Scientist: What surface does the binder cover on this GyrI-like domain-containing protein from an unclassified Paenibacillus?

Colleague: A patch of aromatic and other nonpolar side chains from helices and strands, bordered by more polar loops. All structures and binding changes here are computed, not measured.

Scientist: The target sequence is MMKSIVEQQGTLKLAGFGVRTTNQEEAGPNGRIPALWTQYFQLAGTHSNEAQAQDDFIYGVYTDYETDASGAYTAFIGHAYDLDLPMTTETTGASAAANIQQIVVPSSMYRVFETRRGPMPQVVIEAWQEIWAYYETAAEQRAYTGDFERYDKNDYQDGEAAVRIYIAIKG

The starting 65-residue minibinder is SEEAEKLLKEVREAAKKQKDKNKKIYYYFFPFGILLDIELAGRPPAPEKVKEYRKGFEKLKKRLQ

Here is the predicted structure of the unmutated complex.
Amino acid sequence: MMKSIVEQQGTLKLAGFGVRTTNQEEAGPNGRIPALWTQYFQLAGTHSNEAQAQDDFIYGVYTDYETDASGAYTAFIGHAYDLDLPMTTETTGASAAANIQQIVVPSSMYRVFETRRGPMPQVVIEAWQEIWAYYETAAEQRAYTGDFERYDKNDYQDGEAAVRIYIAIKG
Amino acid sequence: SEEAEKLLKEVREAAKKQKDKNKKIYYYFFPFGILLDIELAGRPPAPEKVKEYRKGFEKLKKRLQ
């Protein structure tokens, strides 16, 4: 079982790209999350807002839950962004900047799981399986106010890393 | 699939050649989409999707030059 701790986390303000989906859709051949990762990184070299990111993390976010994990939700990939800074890009990235979105993940208590170090995205997929199993029997209740994976850009070594996964919980 | 594996190998080689740490990380994250397709769908992505991934890779390389 992965180690985990409870942590208070303040509001996250993120810039990036999002898509509406379901776990049922993501289990099939037309899942939308894989393309979202590609979209984020295709635009990165021309995206001045990423150069102005407030930290060295990339965030994979699951939010706007219709109900719980069984319903629709928004998947979002982005980086911490100071909303007081102007959003600018090179001319070729101007249409991409026009499509960039901003979301706010509210402050919450989180149970924070850390994956083993290993190949990506395998360690994250394995970690989610353990997290779902954890909540099958836990008395602790998920809040469904926004959950996220936090990827440390400085931790990558030969394509391997450890990832923190933040699960919002009721206080 | 054979073409997806070839693409993944090319991405790893591009990462090795890239000396700028800030640019190198994009090659580490690029395969997330492909690998998520494989792991979540439980089968290789359709050939059309692999072609889209390859186009994305070529664009990334050009932008990171």

How does the binder mutant Ile25→Leu/Ile38→Pro/Ala41→Pro/Arg63→Lys fare?

Colleague: It ranks far worse, with no reliable pose. Ile25 in the binder's second helix originally rests on target Lys153 and Tyr156, and Arg63 in the third hydrogen-bonds to target Gln42's backbone. The prolines may disrupt the second helix, though no replacement is isolated.

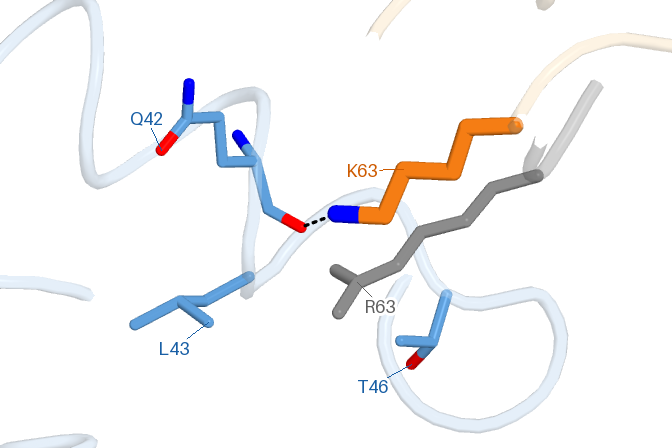
Arg63→Lys near target Gln42 and Thr46, with the old side chain gray, the new orange and target residues blue. Only one of the repeated predictions is pictured each time, with dashes for its possible hydrogen bonds; only those that persist from model to model count as bonds in the text.

Scientist: And Gln18→Met/Gly33→Glu?

Colleague: That ranks worse, and its placement is uncertain. The binder's loop residue Gln18 has no lasting contact, but Gly33, in the second helix, skims target Pro34, Trp37 and Thr38, where a side chain may not fit.

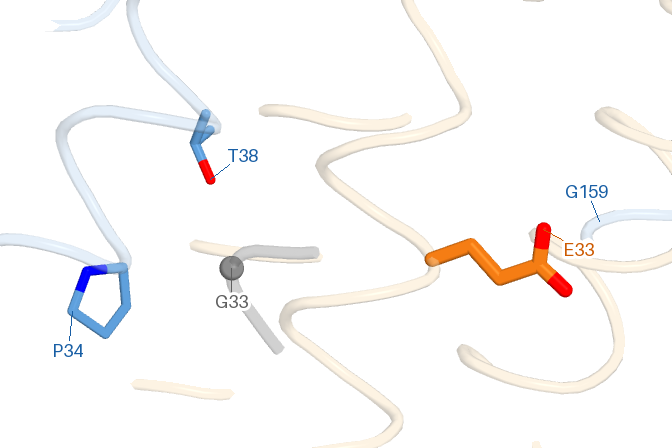
Gly33→Glu with target Pro34 and Thr38.

Scientist: What about Tyr26→Met/Phe29→Ile/Leu35→Val/Asp37→Trp?

Colleague: Far worse, without a dependable pose. All lie in the second helix, where Phe29 nestles among target Trp37, Phe41, Ile58, Tyr151 and Tyr156. Isoleucine may fill that aromatic site poorly, but the other replacements also disturb contacts, with target Glu50, Pro121 and Pro34.

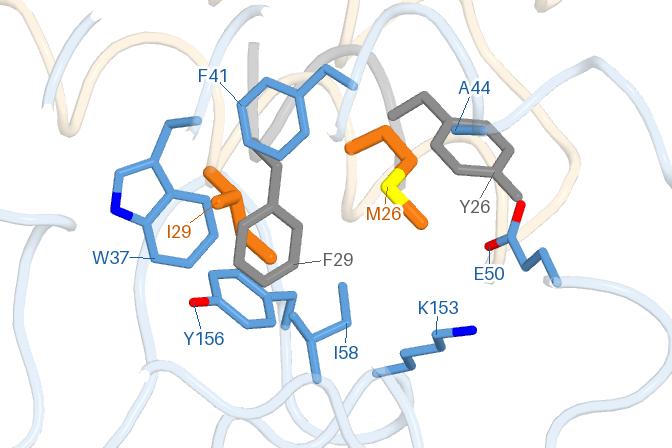
Phe29→Ile/Tyr26→Met with target Trp37, Phe41, Glu50 and Tyr156.

Scientist: Ile25→Asn/Tyr28→Glu/Leu36→Lys/Arg63→Leu?

Colleague: This ranks far worse too, and no clear pose emerges. Binder Leu36 lies against target Pro34, Trp37, Pro121 and Ile125, a greasy spot likely to suit lysine badly. The other replacements could contribute.

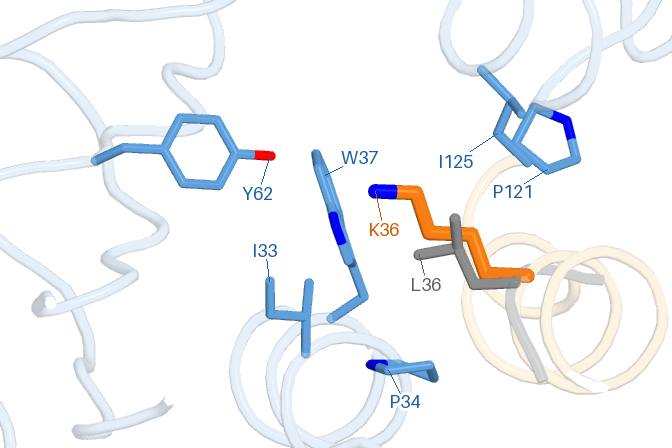
Leu36→Lys with target Pro34, Trp37, Pro121 and Ile125.

Scientist: Where does Ile25→Tyr/Gly33→Arg land?

Colleague: Far worse than the start, with its position unresolved. Both add bulk facing the target, so crowding is plausible, near target Lys153 or Pro34.

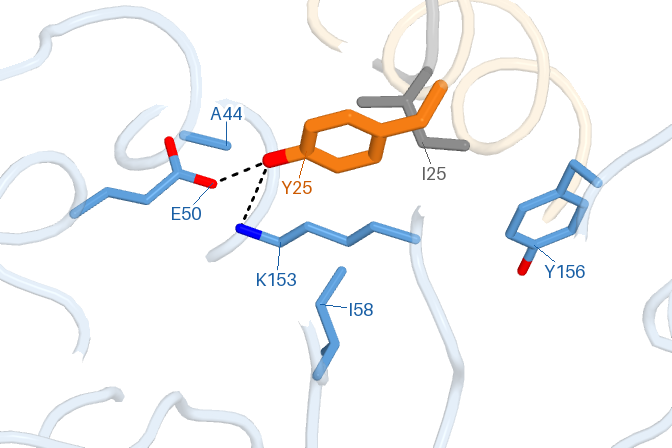
Ile25→Tyr with target Lys153 and Tyr156.

Scientist: And Gln18→Glu/Tyr26→Asn?

Colleague: It ranks about the same. Binder Tyr26 leans on target Phe41 and hydrogen-bonds to target Glu50, while asparagine only grazes Phe41, so those contacts look dispensable. Binder position 18 stays off the interface.

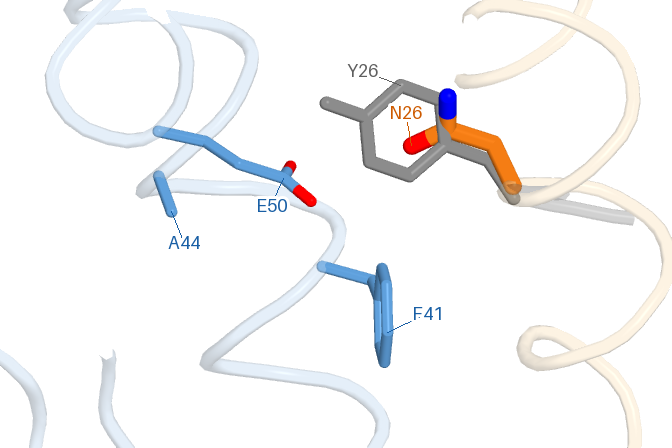
Tyr26→Asn with target Phe41 and Glu50.

Scientist: How about Ile25→Val/Tyr28→Glu?

Colleague: This pair ranks far better and becomes the working design. Valine keeps target Lys153 but releases Tyr156. Glutamate, also in the second helix, retains tyrosine's hydrogen bond to target Asp158's backbone and meets target Gln157, despite the like charge nearby. Binder Phe30 now reaches target Thr38 and binder Phe32 reaches target Tyr156, while binder Leu36 and Arg63 lose their links to target Trp37 and Gln42. Smaller side chains may let the helix settle differently, but neither replacement can take sole credit.

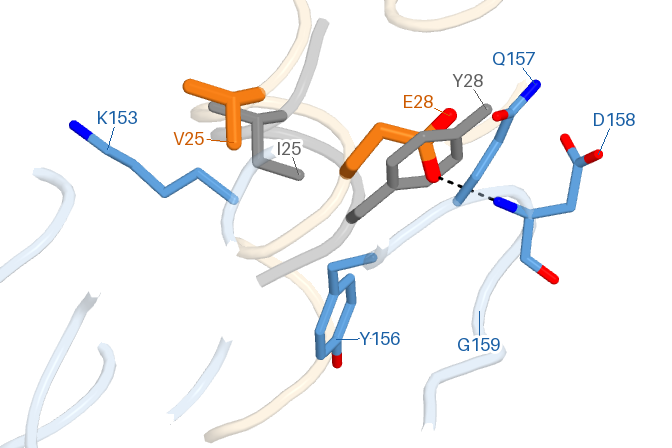
Tyr28→Glu/Ile25→Val with target Lys153, Tyr156, Gln157 and Asp158.

Scientist: What does Tyr26→Lys/Phe30→Ala do?

Colleague: It ranks far worse than the working design. Lysine forms a salt bridge with target Glu50 but gives up tyrosine's packing on target Phe41 and Gly45, and alanine loses target Thr38. The charge pair apparently cannot make up for the losses.

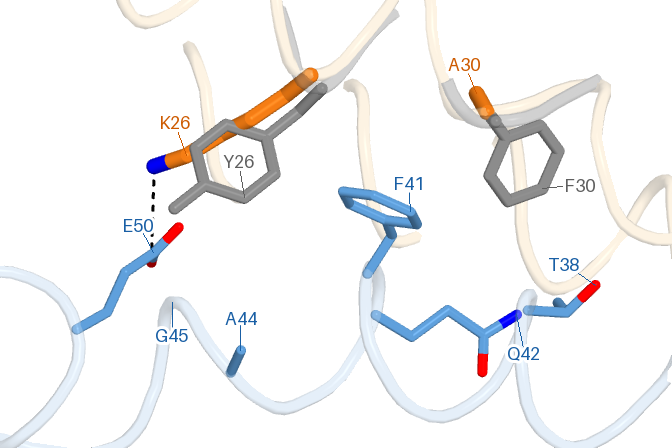
Tyr26→Lys/Phe30→Ala with target Thr38, Phe41 and Glu50.

Scientist: And Tyr26→Asn alone?

Colleague: Better, so the working design takes it on. Asparagine again drops the bond to target Glu50 and just brushes target Phe41, which does not explain the gain. Its earlier pairing with Gln18→Glu was neutral, so the surrounding sequence seems to matter.

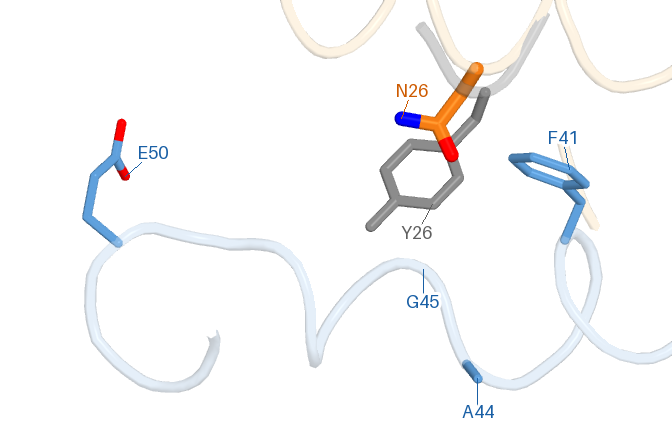
Tyr26→Asn with target Phe41, Gly45 and Glu50.

Scientist: Glu28→Phe/Phe29→Leu/Gly33→Ala/Arg63→Tyr?

Colleague: That mutant ranks far worse and has no trustworthy pose. It alters the binder's link to target Asp158, its central ring, its close-lying glycine and the arginine now bonded to target Phe41's backbone. Any could be responsible.

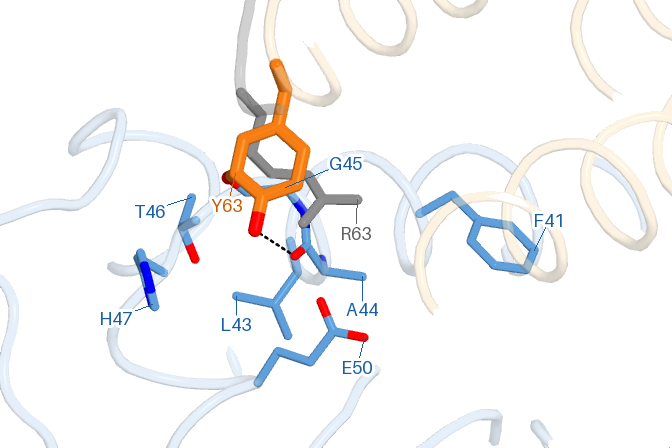
Arg63→Tyr with target Phe41, Gly45 and Thr46.

Scientist: What happens with Phe29→Met/Leu60→Pro?

Colleague: The ranking is far worse, the placement unclear. Methionine is nonpolar but offers the target's aromatics no flat ring. Binder Leu60 hardly meets target Phe41, yet proline there could break the third helix.

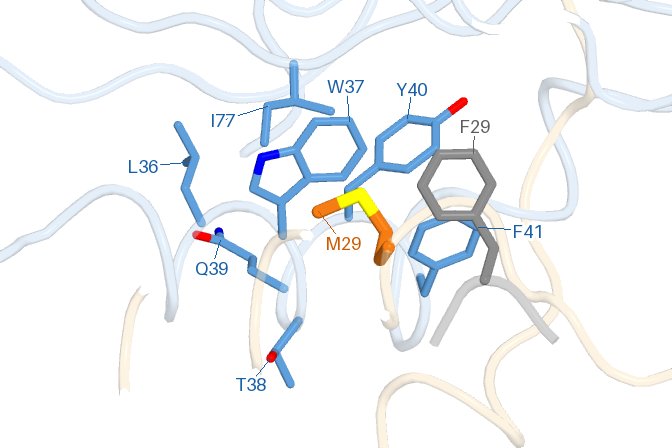
Phe29→Met with target Trp37 and Phe41.

Scientist: And Val25→Ala/Phe29→Thr?

Colleague: Also far worse. Threonine keeps target Phe41 and Tyr156 but loses Trp37, Ile58 and Tyr151, and alanine scarcely reaches target Lys153. The site looks underfilled, and the binder also loses its contacts with target Pro29.

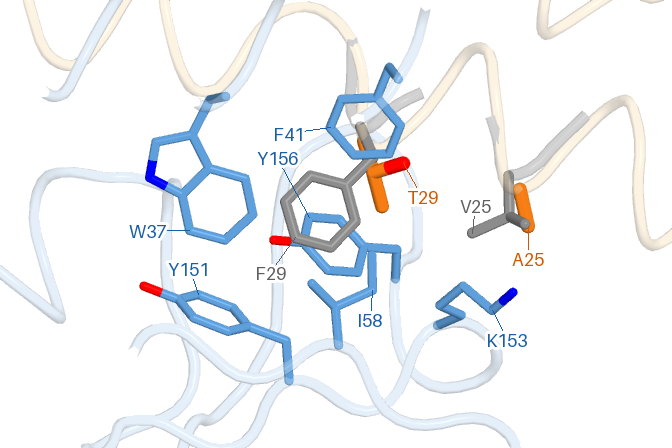
Phe29→Thr/Val25→Ala with target Trp37, Phe41, Tyr151 and Lys153.

Scientist: How does Glu28→Arg/Phe29→His/Lys55→Tyr/Arg63→Ile compare?

Colleague: It ranks far worse, with no settled pose. Arginine might be expected to suit target Asp158, but any benefit is hidden here. Histidine's smaller, more polar ring or the loss of binder Arg63 could dominate.

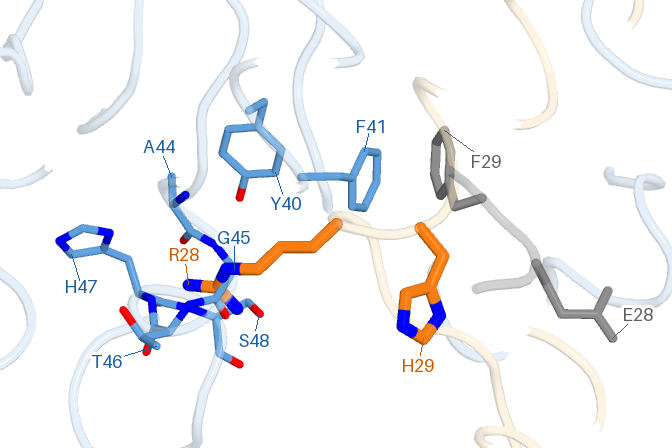
Phe29→His/Glu28→Arg with target Tyr40, Phe41 and Ala44.

Scientist: Glu28→Tyr/Asp37→Pro/Lys55→Ile/Lys59→Arg?

Colleague: Far worse, and the pose is unreliable. Restoring tyrosine may undo part of the earlier gain, while proline could kink the second helix where it meets target Pro34. The binder's two lysines sit in the third helix by target Gln42, and their share is unknown.

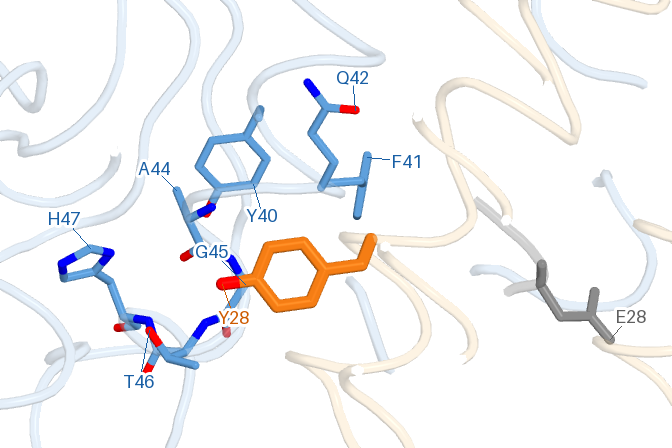
Glu28→Tyr with target Phe41, Gln42 and Ala44.

Scientist: What about Gln18→Glu by itself?

Colleague: The ranking is essentially unchanged, and the replacement is not kept. Neither side chain makes lasting contact with the target from this loop.

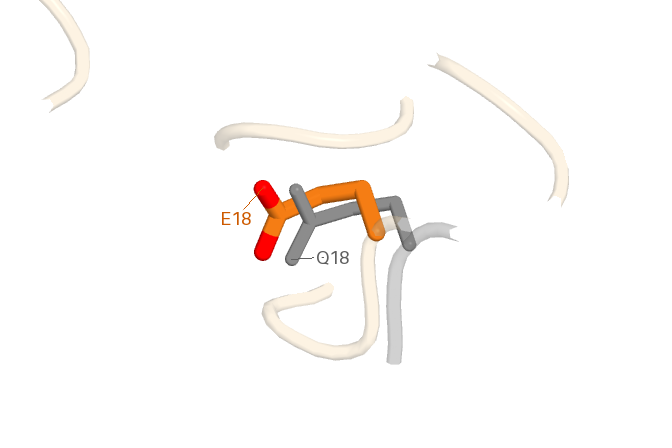
Gln18→Glu, with no target residue near enough to draw.

Scientist: And Arg63→Lys by itself?

Colleague: It ranks far worse, leaving no convincing pose. Arginine hydrogen-bonds to target Phe41's backbone and lies against target Gly45. Lysine keeps the charge, so arginine's reach and broad hydrogen-bonding tip probably matter.

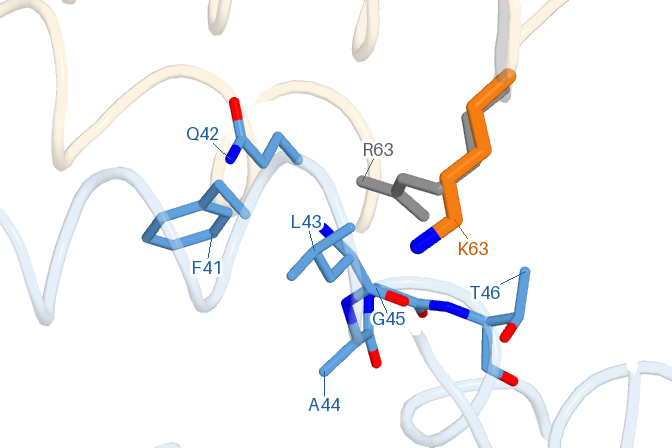
Arg63→Lys with target Phe41, Gln42 and Gly45.

Scientist: Arg63→Met?

Colleague: That too ranks far worse. Methionine touches target Thr46 but loses the backbone bond, while binder Tyr53 and Lys59 leave target Thr38 and Gln42. This suggests arginine holds the third helix against the target.

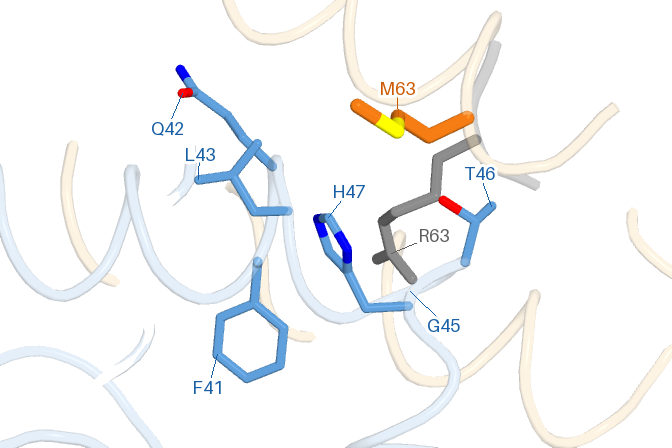
Arg63→Met with target Phe41, Gln42 and Thr46.

Scientist: How does Asn22→Asp/Pro31→Tyr/Ala41→Gly/Lys59→Ile fare?

Colleague: It ranks better, and the whole set joins the working design. Binder Asp22 and Tyr31 have no steady contact, Gly41 gives up target Pro29, and Ile59 keeps target Gln42. Binder Glu28 gains packing on target Tyr156 and Asp158, binder Lys49 bonds to target Gly31's backbone, and binder Phe29 loses target Ile58. Removing a proline may steady the second helix, but that is untested alone.

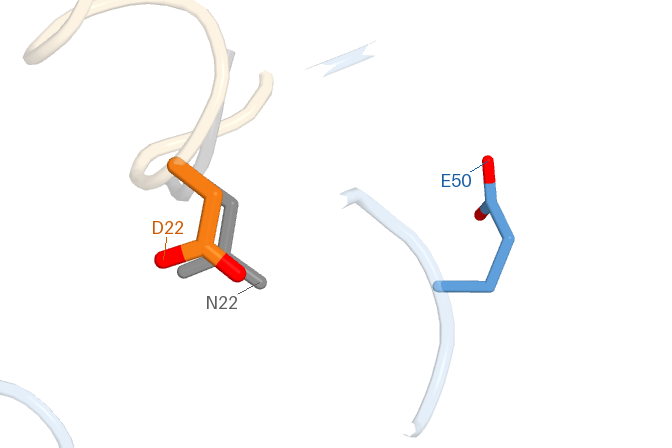
Asn22→Asp with target Glu50.

Scientist: And Phe30→Leu/Glu39→Ser/Tyr53→Glu/Arg63→Gln?

Colleague: This ranks far worse. Leucine still meets target Thr38, but serine nearly loses target Ile125, and glutamate gives up most of tyrosine's contact with target Ala35 and Thr38. Glutamine lacks arginine's bonds to the backbone of target Phe41 and Gln42. Shorter side chains seem to loosen several contacts together.

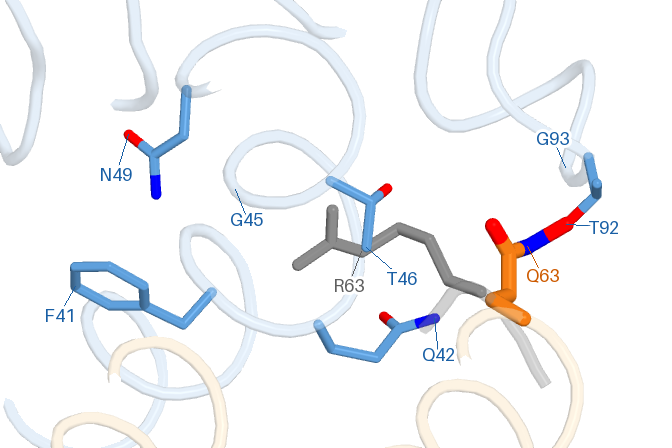
Arg63→Gln with target Phe41, Gln42 and Thr46.

Scientist: Which design comes out best overall?

Colleague: The one carrying Asn22→Asp/Ile25→Val/Tyr26→Asn/Tyr28→Glu/Pro31→Tyr/Ala41→Gly/Lys59→Ile. It ranks far better than the start, with a confidently predicted interface.

Its sequence is SEEAEKLLKEVREAAKKQKDKDKKVNYEFFYFGILLDIELGGRPPAPEKVKEYRKGFEILKKRLQ

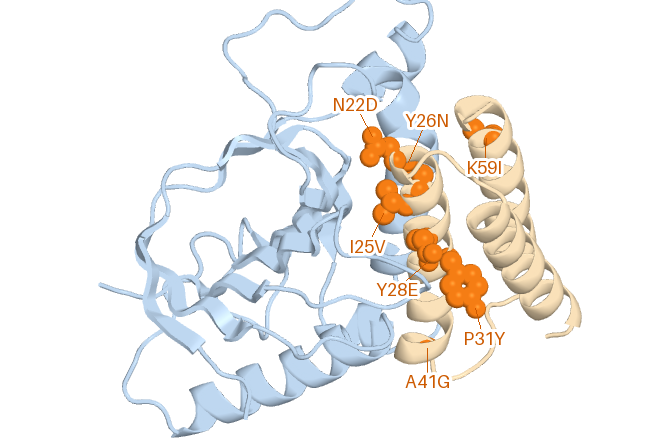
The final complex, with the target pale blue, the binder pale orange and side chains that differ from the start as orange spheres.

Scientist: So what does this target want from a binder?

Colleague: The predictions favor a nonpolar core on the binder's second helix: Phe29 and Phe32 against target Trp37, Tyr151 and Tyr156, with Leu35 and Leu36 on target Pro121 and Leu36 also on Ile125. Binder Phe30 and Tyr53 cover target Thr38. At the edge, they favor modest side chains on the binder, Val25 paired with Glu28, plus Asn26. On the third helix, they favor Arg63 bonding to the target's backbone, where neither lysine nor methionine substitutes.

They argue against replacing binder Phe29, enlarging binder Gly33, putting charge at binder position 36 or adding prolines to helices, though those warnings all come from mutants with several replacements.